Interviewer: The target is small ribosomal subunit protein bS6: MRHYEIIFMVHTDQSEQVSKIIEHYTTIIKKNSGYVHRLEDWGRRQLAYPIKKLHKAHYVLMNIETSTKILEEIIQDLKLNSAILRNMILKIKSAVTEPSPMFKVKEEKNIDNGN

The starting nanobody, numbered sequentially rather than by an antibody scheme, is: EVQLVESGGGLVQPGGSLRLSCAASGFTSSIYGTGWFRQAPGQEREFVALILIILGLADYSDSARGRFTISRDNAKNTVYLQMNSLKPEDTGVYFCAARIRTGESPSSYRLYWGQGTQVTVSS

Co-folded model of the target and the binder:
């Protein structure tokens, strides 16, 4: 079991589907003996630049614990979900807490490179 | 081989503006985010701004918010930092950094650094 942070973007036209999308991934994780340690619905946010001609998207953050195999299945499912505009996944250590590790690009002194 | 090259630094008076560039090369197309950091002599390197390119999300340090804008050129794998209302405390070497996929797993990224560009804000 490894720890991951996922941020995914939902088309603003599909914001009403966000709770179902969250439930879908939560179910996949829990059925495979994983855990959802943190879940944040960031709502609609302005994009720094247009993506597929959209200027806003609905962002969701999940911190999960799952196997590498199940993570690969989640990645494929995200790619095939037409409501998902984009996603970003980073492997994290379980001791990492708020704020999101994806926003802490500060140089890590002796932190392990792949974890 | 991955290379990040900063440019656009220089000497400017307080209240002035500079535009820094970070050009990335030597990789396939998987940059998840690019950030700017700065370091004054005798101080730790500190976060300035970040753009998560895949997600289109930008964030700033408290000292940069409202004065600096991070952006990208859609055509050129180049990230910019527009710095306005510059102050003497903004003086330092500015480094760009990028998280780039290693190609082994969608969740595997490595942090790469540029060599830095000097910004000096002085009368």
């Amino acid at each position: 079991m490894r720890h991951y942070e996922i941020i995914f973007m939902v088309h603003t036209d599909q914001s009403e589907q966000v709770s179902k999308i969250i439930e879908h991934y939560t179910t996949i994780i829990k059925k495979n003996s994983g855990y959802v340690h943190r879940l944040e619905d960031w709502g609609r946010r302005q994009l720094a630049y247009p993506i597929k001609k959209l200027h806003k998207a609905h962002y969701v953050l999940m911190n999960i614990e799952t196997s590498t195999k199940i993570l690969e299945e989640i990645i494929q499912d995200l790619k095939l979900n037409s409501a998902i505009l984009r996603n970003m996944i980073l492997k994290i250590k379980s001791a990492v807490t708020e704020p999101s590790p994806m926003f802490k690009v500060k140089e890590e002194k002796n932190i392990d490179n792949g974890n | 081989e991955v290379q990040l090259v900063e440019s656009g630094g220089g000497l400017v008076q307080p209240g002035g503006s500079l535009r820094l560039s970070c050009a990335a090369s030597g990789f396939t197309s998987s940059i998840y985010g690019t950030g700017w950091f700065r370091q004054a002599p005798g101080q730790e390197r500190e976060f300035v701004a970040l753009i998560l390119i895949i997600l289109g999300l930008a964030d700033y340090s408290d000292s940069a918010r409202g004065r600096f804008t991070i952006s990208r050129d859609n055509a050129k794998n180049t990230v910019y930092l527009q710095m306005n209302s510059l102050k003497p405390e903004d003086t330092g070497v500015y480094f760009c950094a990028a998280r780039i996929r290693t190609g082994e797993s969608p969740s595997s990224y490595r942090l790469y650094w540029g060599q830095g560009t000097q910004v000096t804000v002085s009368s």

Designer: Every structure and binding outcome here comes from prediction, not measurement.

Interviewer: Is the nanobody mutant L57->Y/D59->R/R99->Q predicted to be the better binder?

Designer: No, far worse. Originally, binder L57 rests against target W42 and Y59, and binder R99 forms a salt bridge with target E108. The mutant has no reliable pose, perhaps because it disturbs both.

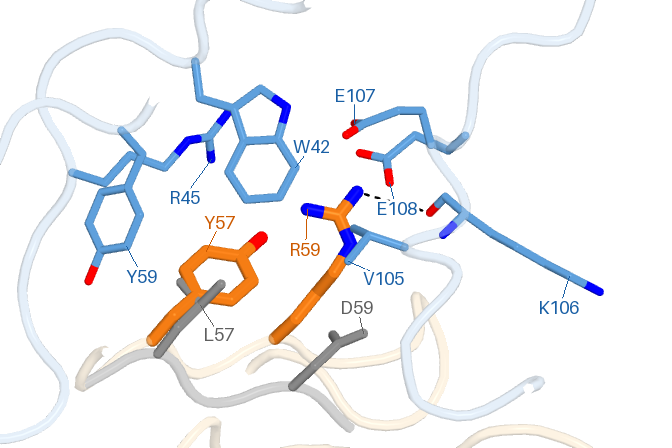
L57->Y/D59->R near target W42, Y59 and E108, with old side chains gray, new ones orange and target residues blue. Each close-up shows one of several predicted models, with close polar atoms joined by dashes; the text counts only contacts that most of the models share.

Interviewer: Does Y32->K/I53->V/S107->E weaken or strengthen the grip?

Designer: It greatly weakens the predicted grip, leaving no trustworthy pose. Binder Y32 originally lies against target M88, while binder S107 grazes target I89 and L90. Charges may suit this nonpolar patch poorly.

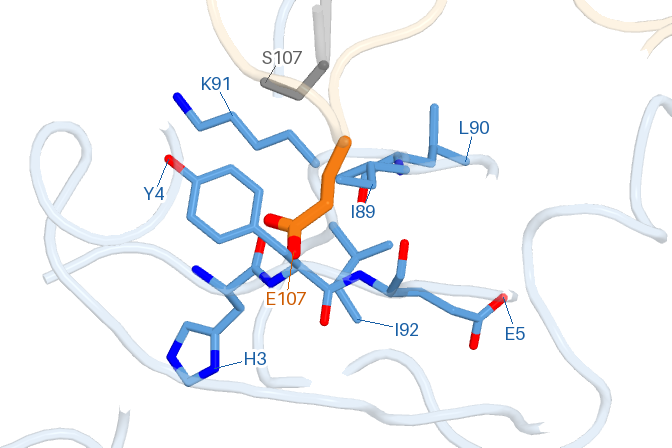
S107->E, overlaid on the incumbent's pose, near target I89, L90 and K91.

Interviewer: Tell me whether L55->F/L57->V affects binding.

Designer: It seems to: predicted binding falls sharply, and placement becomes uncertain. Binder L55 normally nestles among target I7, M9, R86, N87 and M88. A rigid ring may fit badly there, while valine shortens the reach of position 57.

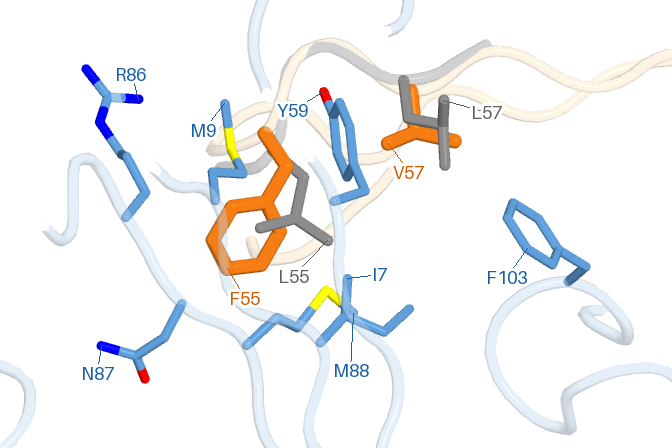
L55->F/L57->V, overlaid on the incumbent's pose, near target I7, M9 and Y59.

Interviewer: Is Y32->V/L57->V/Y109->L an upgrade over the incumbent?

Designer: No, a large predicted downgrade, without a dependable pose. All three side chains shrink, plausibly reducing coverage of target M88, W42, Y59 and L90.

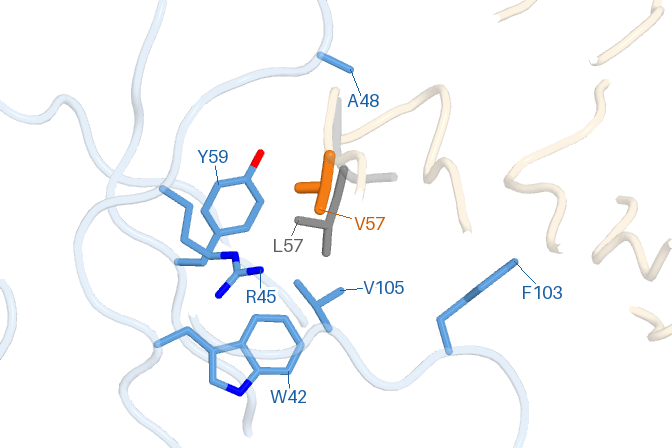
L57->V beside target W42 and Y59.

Interviewer: Would I53->V/T102->S be worth keeping?

Designer: Not especially; predicted binding barely changes, so the starting design stays. Binder residue 53 keeps its backbone hydrogen bond to target Y49, and binder residue 102 has no steady contact either way. This suggests I53->V alone does not explain the earlier triple's decline.

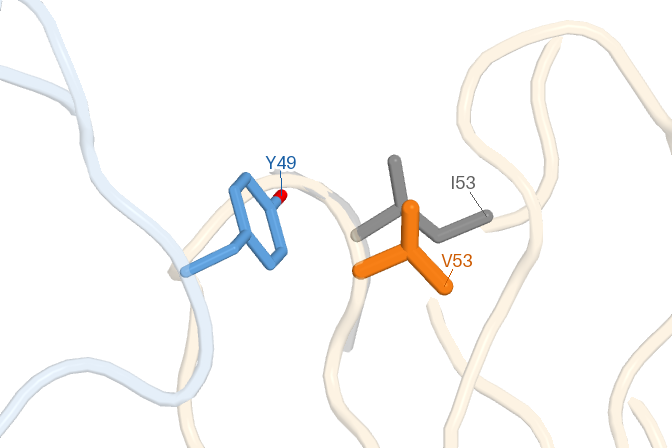
I53->V beside target Y49.

Interviewer: Does G56->A/R101->Y gain affinity?

Designer: Yes, predicted affinity improves, making this the incumbent. In CDR2, A56 keeps the backbone hydrogen bond with target A48, adds one to target Y59, and nestles against target L47, Y49 and I51. Its methyl may fill a small hydrophobic gap. Binder residue 101 makes no steady contact before or after, though it could contribute indirectly. Binder Y32 also gains contact with target L90, and binder S107 bonds to target I89's backbone.

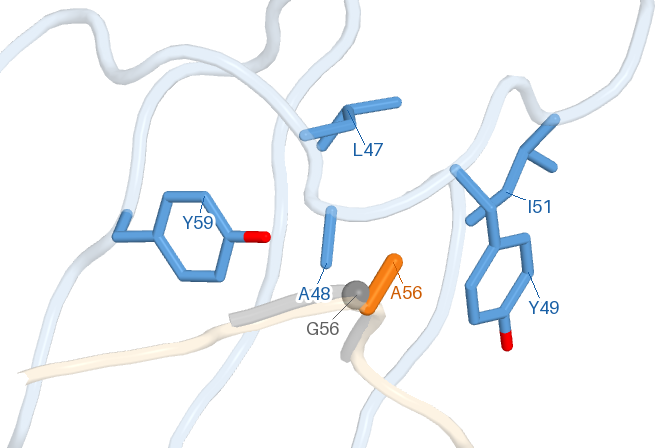
G56->A among target L47, A48, Y49, I51 and Y59.

Interviewer: Is L55->W/A56->I predicted to bind better?

Designer: No, worse. Binder W55 trades target M9, R86 and N87 for E5, W42 and L90, while binder I56 reaches target R86 and M88. The pose shifts, and binder Y32 loses target M88 and L90. The added bulk seems to displace useful contacts.

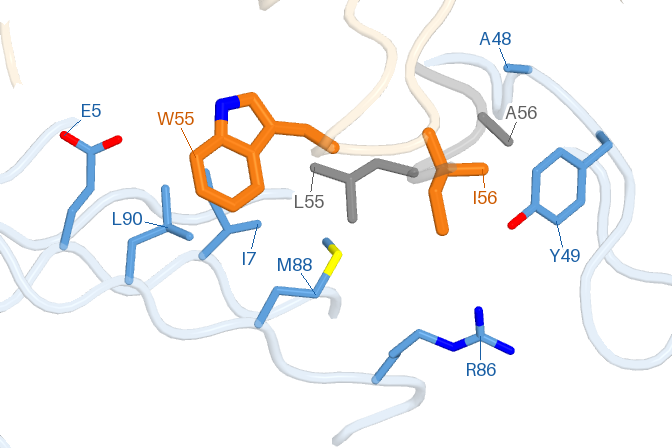
L55->W/A56->I near target I7, Y49, R86 and M88.

Interviewer: Does L55->M/R99->N loosen or tighten the grip?

Designer: It loosens the modelled grip. Binder M55 keeps leucine's contacts and adds target F8, but binder N99 loses arginine's packing against target L90 and M102. As the pose shifts, binder S107 also lets go of target I89 and L90. The cost may therefore lie in CDR3.

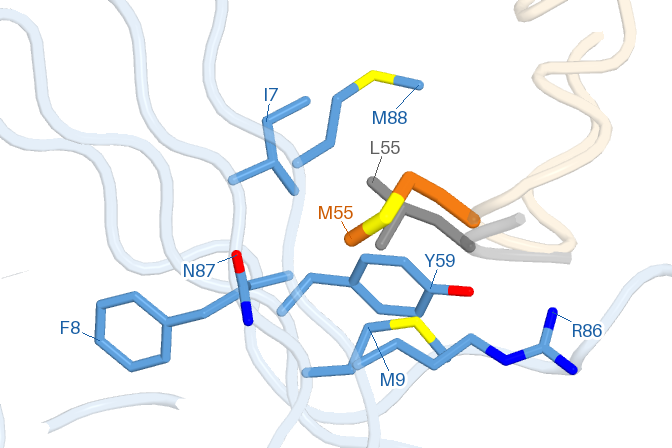
L55->M among target I7, F8, M9 and M88.

Interviewer: Does A56->G/Y109->M affect binding?

Designer: Apparently: predicted binding weakens greatly, with no convincing pose. The mutations remove both the methyl facing target L47, Y49 and I51 and the ring covering target M88 and L90; either loss could matter.

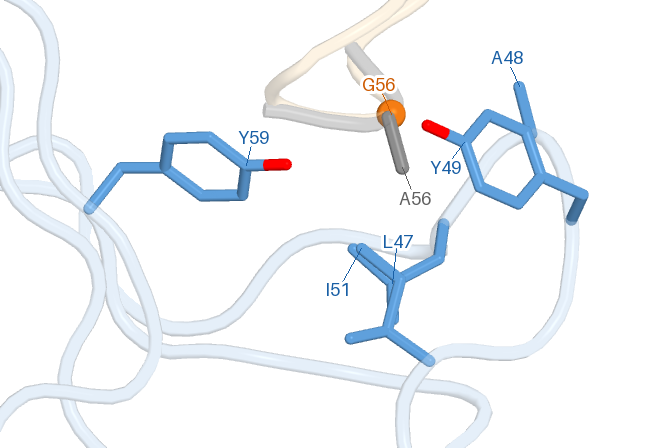
A56->G near target L47, Y49 and I51.

Interviewer: Is A56->L/L57->V an upgrade?

Designer: No, a steep predicted downgrade, with placement unresolved. Leucine may overcrowd alanine's niche, while valine may fall short of target W42 and Y59.

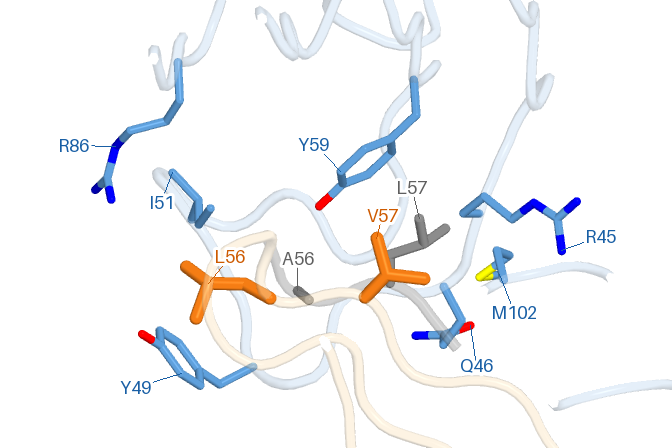
A56->L/L57->V near target Y49, I51 and Y59.

Interviewer: Would L50->M/S107->G be worth adopting?

Designer: Yes, predicted binding improves, and both carry forward. Binder M50 keeps target F103 but loses M102. Binder G107 retains the backbone hydrogen bond with target K91, giving up serine's contacts with target I89 and L90. Meanwhile, binder P106 meets target I75, and framework R72 meets target Y49. Glycine might let CDR3 settle differently, but the mutated residues' own contacts don't explain the gain.

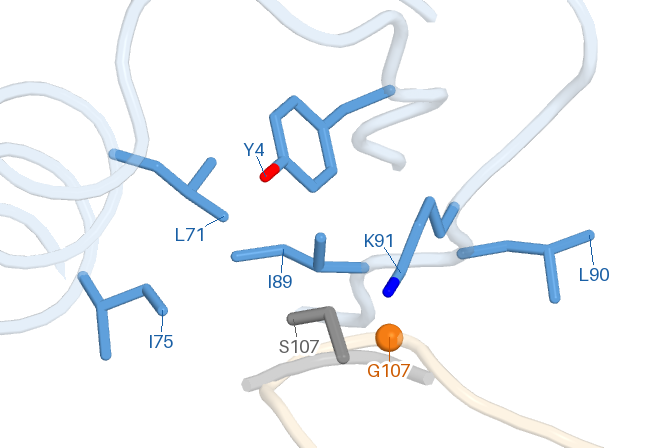
S107->G near target I75, I89, L90 and K91.

Interviewer: Does Y32->F/L57->E/D59->Y raise affinity?

Designer: No, expected affinity drops sharply, and no credible pose emerges. Glutamate puts charge where leucine meets target W42 and Y59, a plausible penalty. Its effect cannot be separated from losing binder Y32's hydroxyl or enlarging binder residue 59.

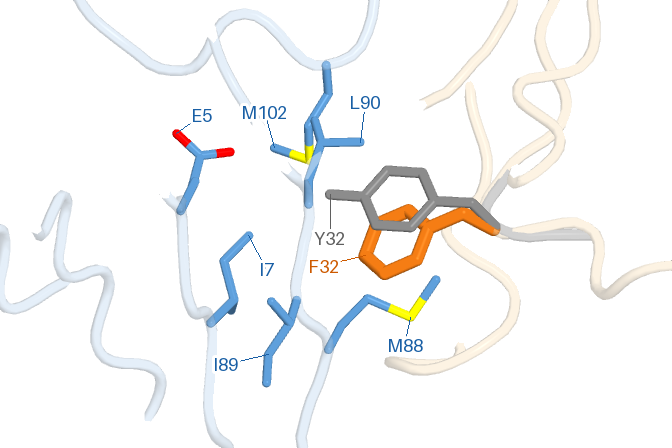
Y32->F, overlaid on the incumbent's pose, near target M88, I89 and L90.

Interviewer: Is I53->N/S108->R predicted to be the better binder?

Designer: No, worse. Binder N53 preserves the backbone bond to target Y49. Where binder S108 only brushes target K91, arginine presses against it and approaches target R2, suggesting repulsion between positive charges.

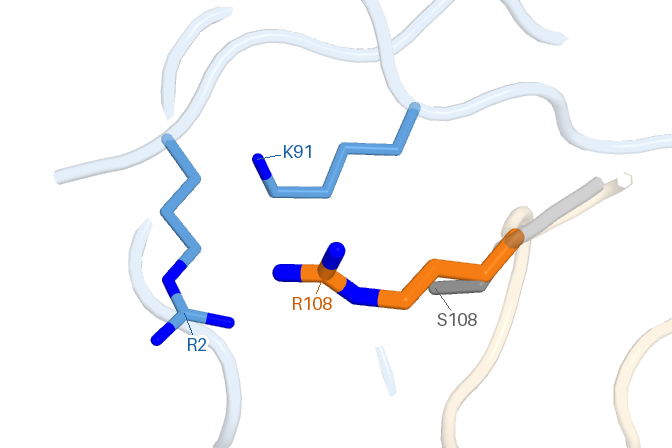
S108->R beside target R2 and K91.

Interviewer: Does T34->W/L52->V/S105->Y weaken or strengthen the hold?

Designer: It weakens the predicted hold considerably. Binder residue 52 switches from target M102 to F103, binder Y105 leans on target K91, and binder residue 34 still lacks steady contact. Binder L55 loses target N87, and binder Y109 loses target M88. Tryptophan might disturb the loops, but these contacts hardly explain so large a drop.

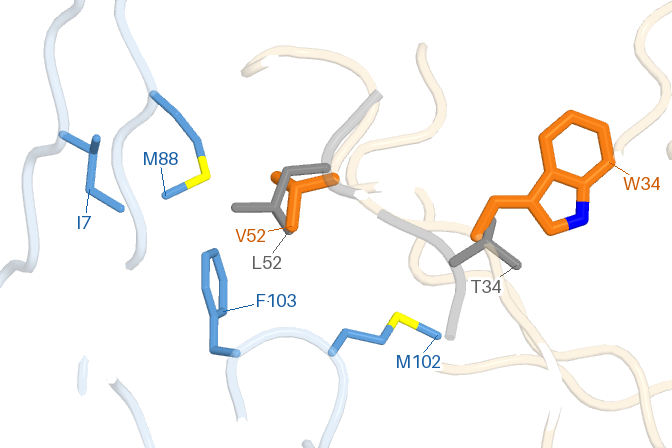
L52->V/T34->W near target M88, M102 and F103.

Interviewer: Tell me whether M50->W/A56->W/A58->L affects binding.

Designer: It seems to: computed binding is far weaker, with no reliable placement. All three enlarge CDR2 side chains, and tryptophan probably overfills alanine's space beside target L47, Y49 and I51.

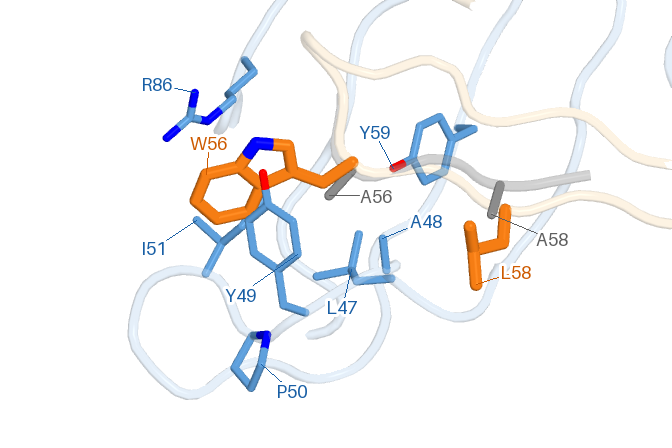
A56->W/A58->L near target L47, A48, Y49 and I51.

Interviewer: Is A56->G/G107->P/Y109->P an upgrade over the incumbent?

Designer: No, a major predicted downgrade. Backbone bonds with target A48 and K91 survive, but binder G56 loses alanine's packing, and binder P109 keeps target L90 without M88. The pose shifts, and new contacts, including binder Y101 against target L90, apparently fail to compensate.

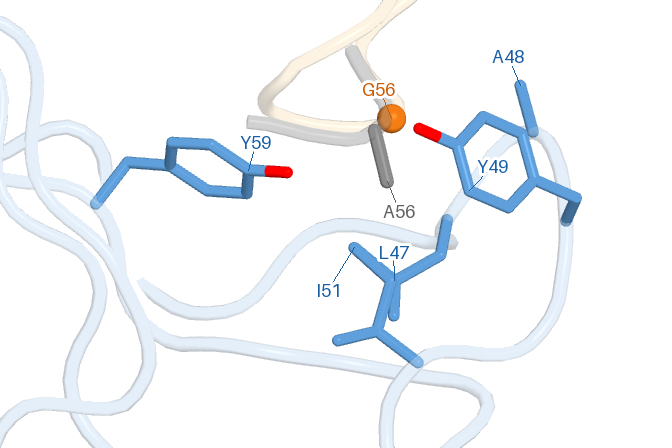
A56->G beside target L47, A48 and Y49.

Interviewer: Would R99->E/Y109->F be worth keeping?

Designer: No, predicted binding declines steeply. Binder residue 99 goes from skimming target P101 and M102 to resting on P101, while binder F109 holds target L90 but loses M88. Charge reversal or the missing hydroxyl may matter; the modest contact changes leave this unclear.

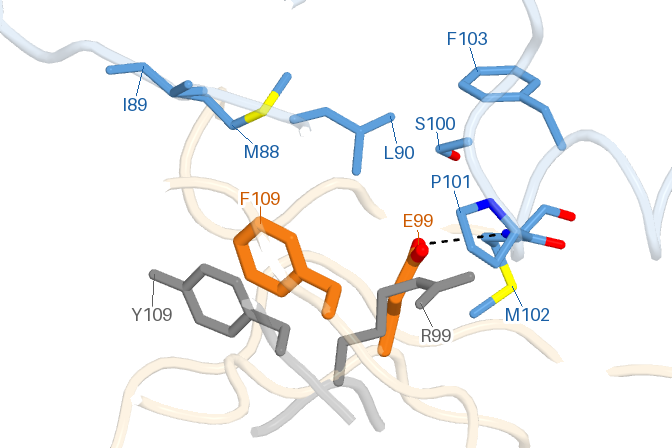
R99->E/Y109->F near target M88, L90 and P101.

Interviewer: Does G33->E/D59->N/Y101->M gain affinity?

Designer: Yes, predicted affinity improves, and this becomes the incumbent. Binder N59 lies against target M102, where aspartate has no steady contact; a neutral amide may suit that nonpolar neighbour better. Binder residues 33 and 101 still lack stable contacts. In the shifted pose, binder Y32 bonds to target I89's backbone, and binder L52 and L57 reach target M88 and M102 respectively, although binder I54 and Y109 leave target M88. No single mutation can take the credit.

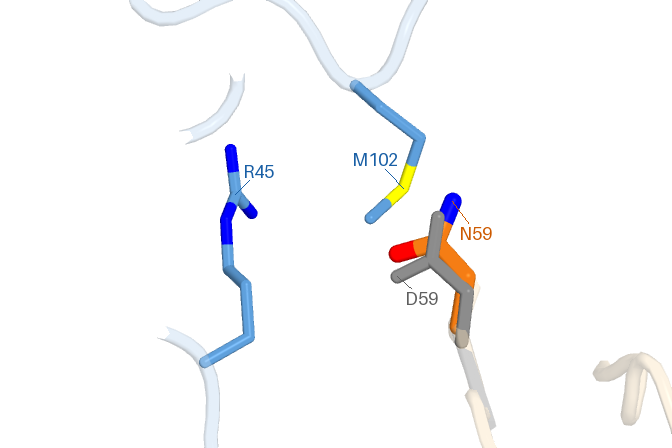
D59->N near target R45 and M102.

Interviewer: Is L52->D/R99->D/G107->Y predicted to bind better?

Designer: No, far worse, with no dependable pose. Aspartates replace side chains lying against hydrophobic target M88 and L90, and tyrosine may crowd the backbone bond with target K91.

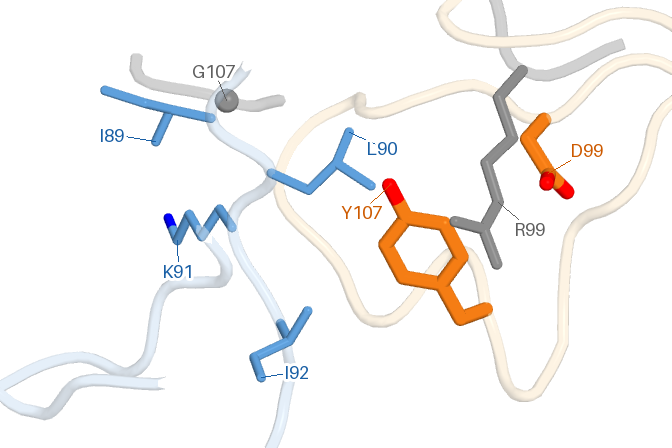
G107->Y/R99->D, overlaid on the incumbent's pose, near target L90 and K91.

Interviewer: Which design is best overall?

Designer: The one carrying G33->E/L50->M/G56->A/D59->N/R101->M/S107->G, predicted to bind far better than the start, with a confidently modelled interface: EVQLVESGGGLVQPGGSLRLSCAASGFTSSIYETGWFRQAPGQEREFVAMILIILALANYSDSARGRFTISRDNAKNTVYLQMNSLKPEDTGVYFCAARIMTGESPGSYRLYWGQGTQVTVSS

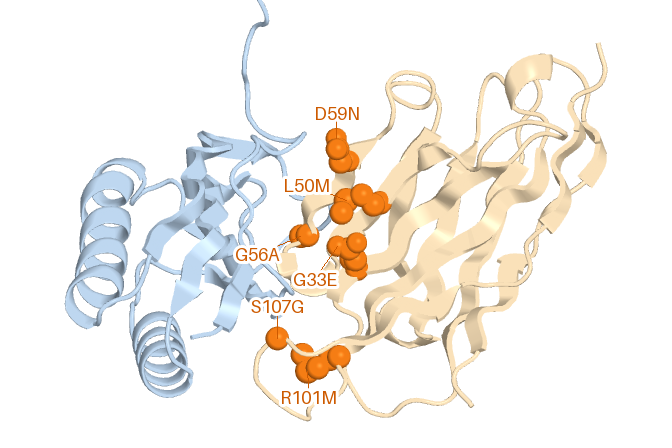
The final complex, with target pale blue, binder pale orange and side chains differing from the start as orange spheres.

Interviewer: What does this target want from a binder?

Designer: The predictions favor a closely fitted, hydrophobic CDR2: leucine at 55 against target I7, M9 and M88, alanine at 56 beside target L47, Y49 and I51, and leucine at 57 against target W42 and Y59. Binder Y32, L52, R99 and Y109 cover the target's M88 and L90 patch. Neutral asparagine at 59 and glycine at 107 accompany gains, and backbone hydrogen bonds tie the loops to target A48, Y49, R86 and K91.

They disfavor extra bulk at binder 55 and 56, charges replacing the packing leucines, positive charge near target R2 and K91, and replacing binder Y32, R99 or Y109. Because the mutations come in groups, each single-position preference remains an inference.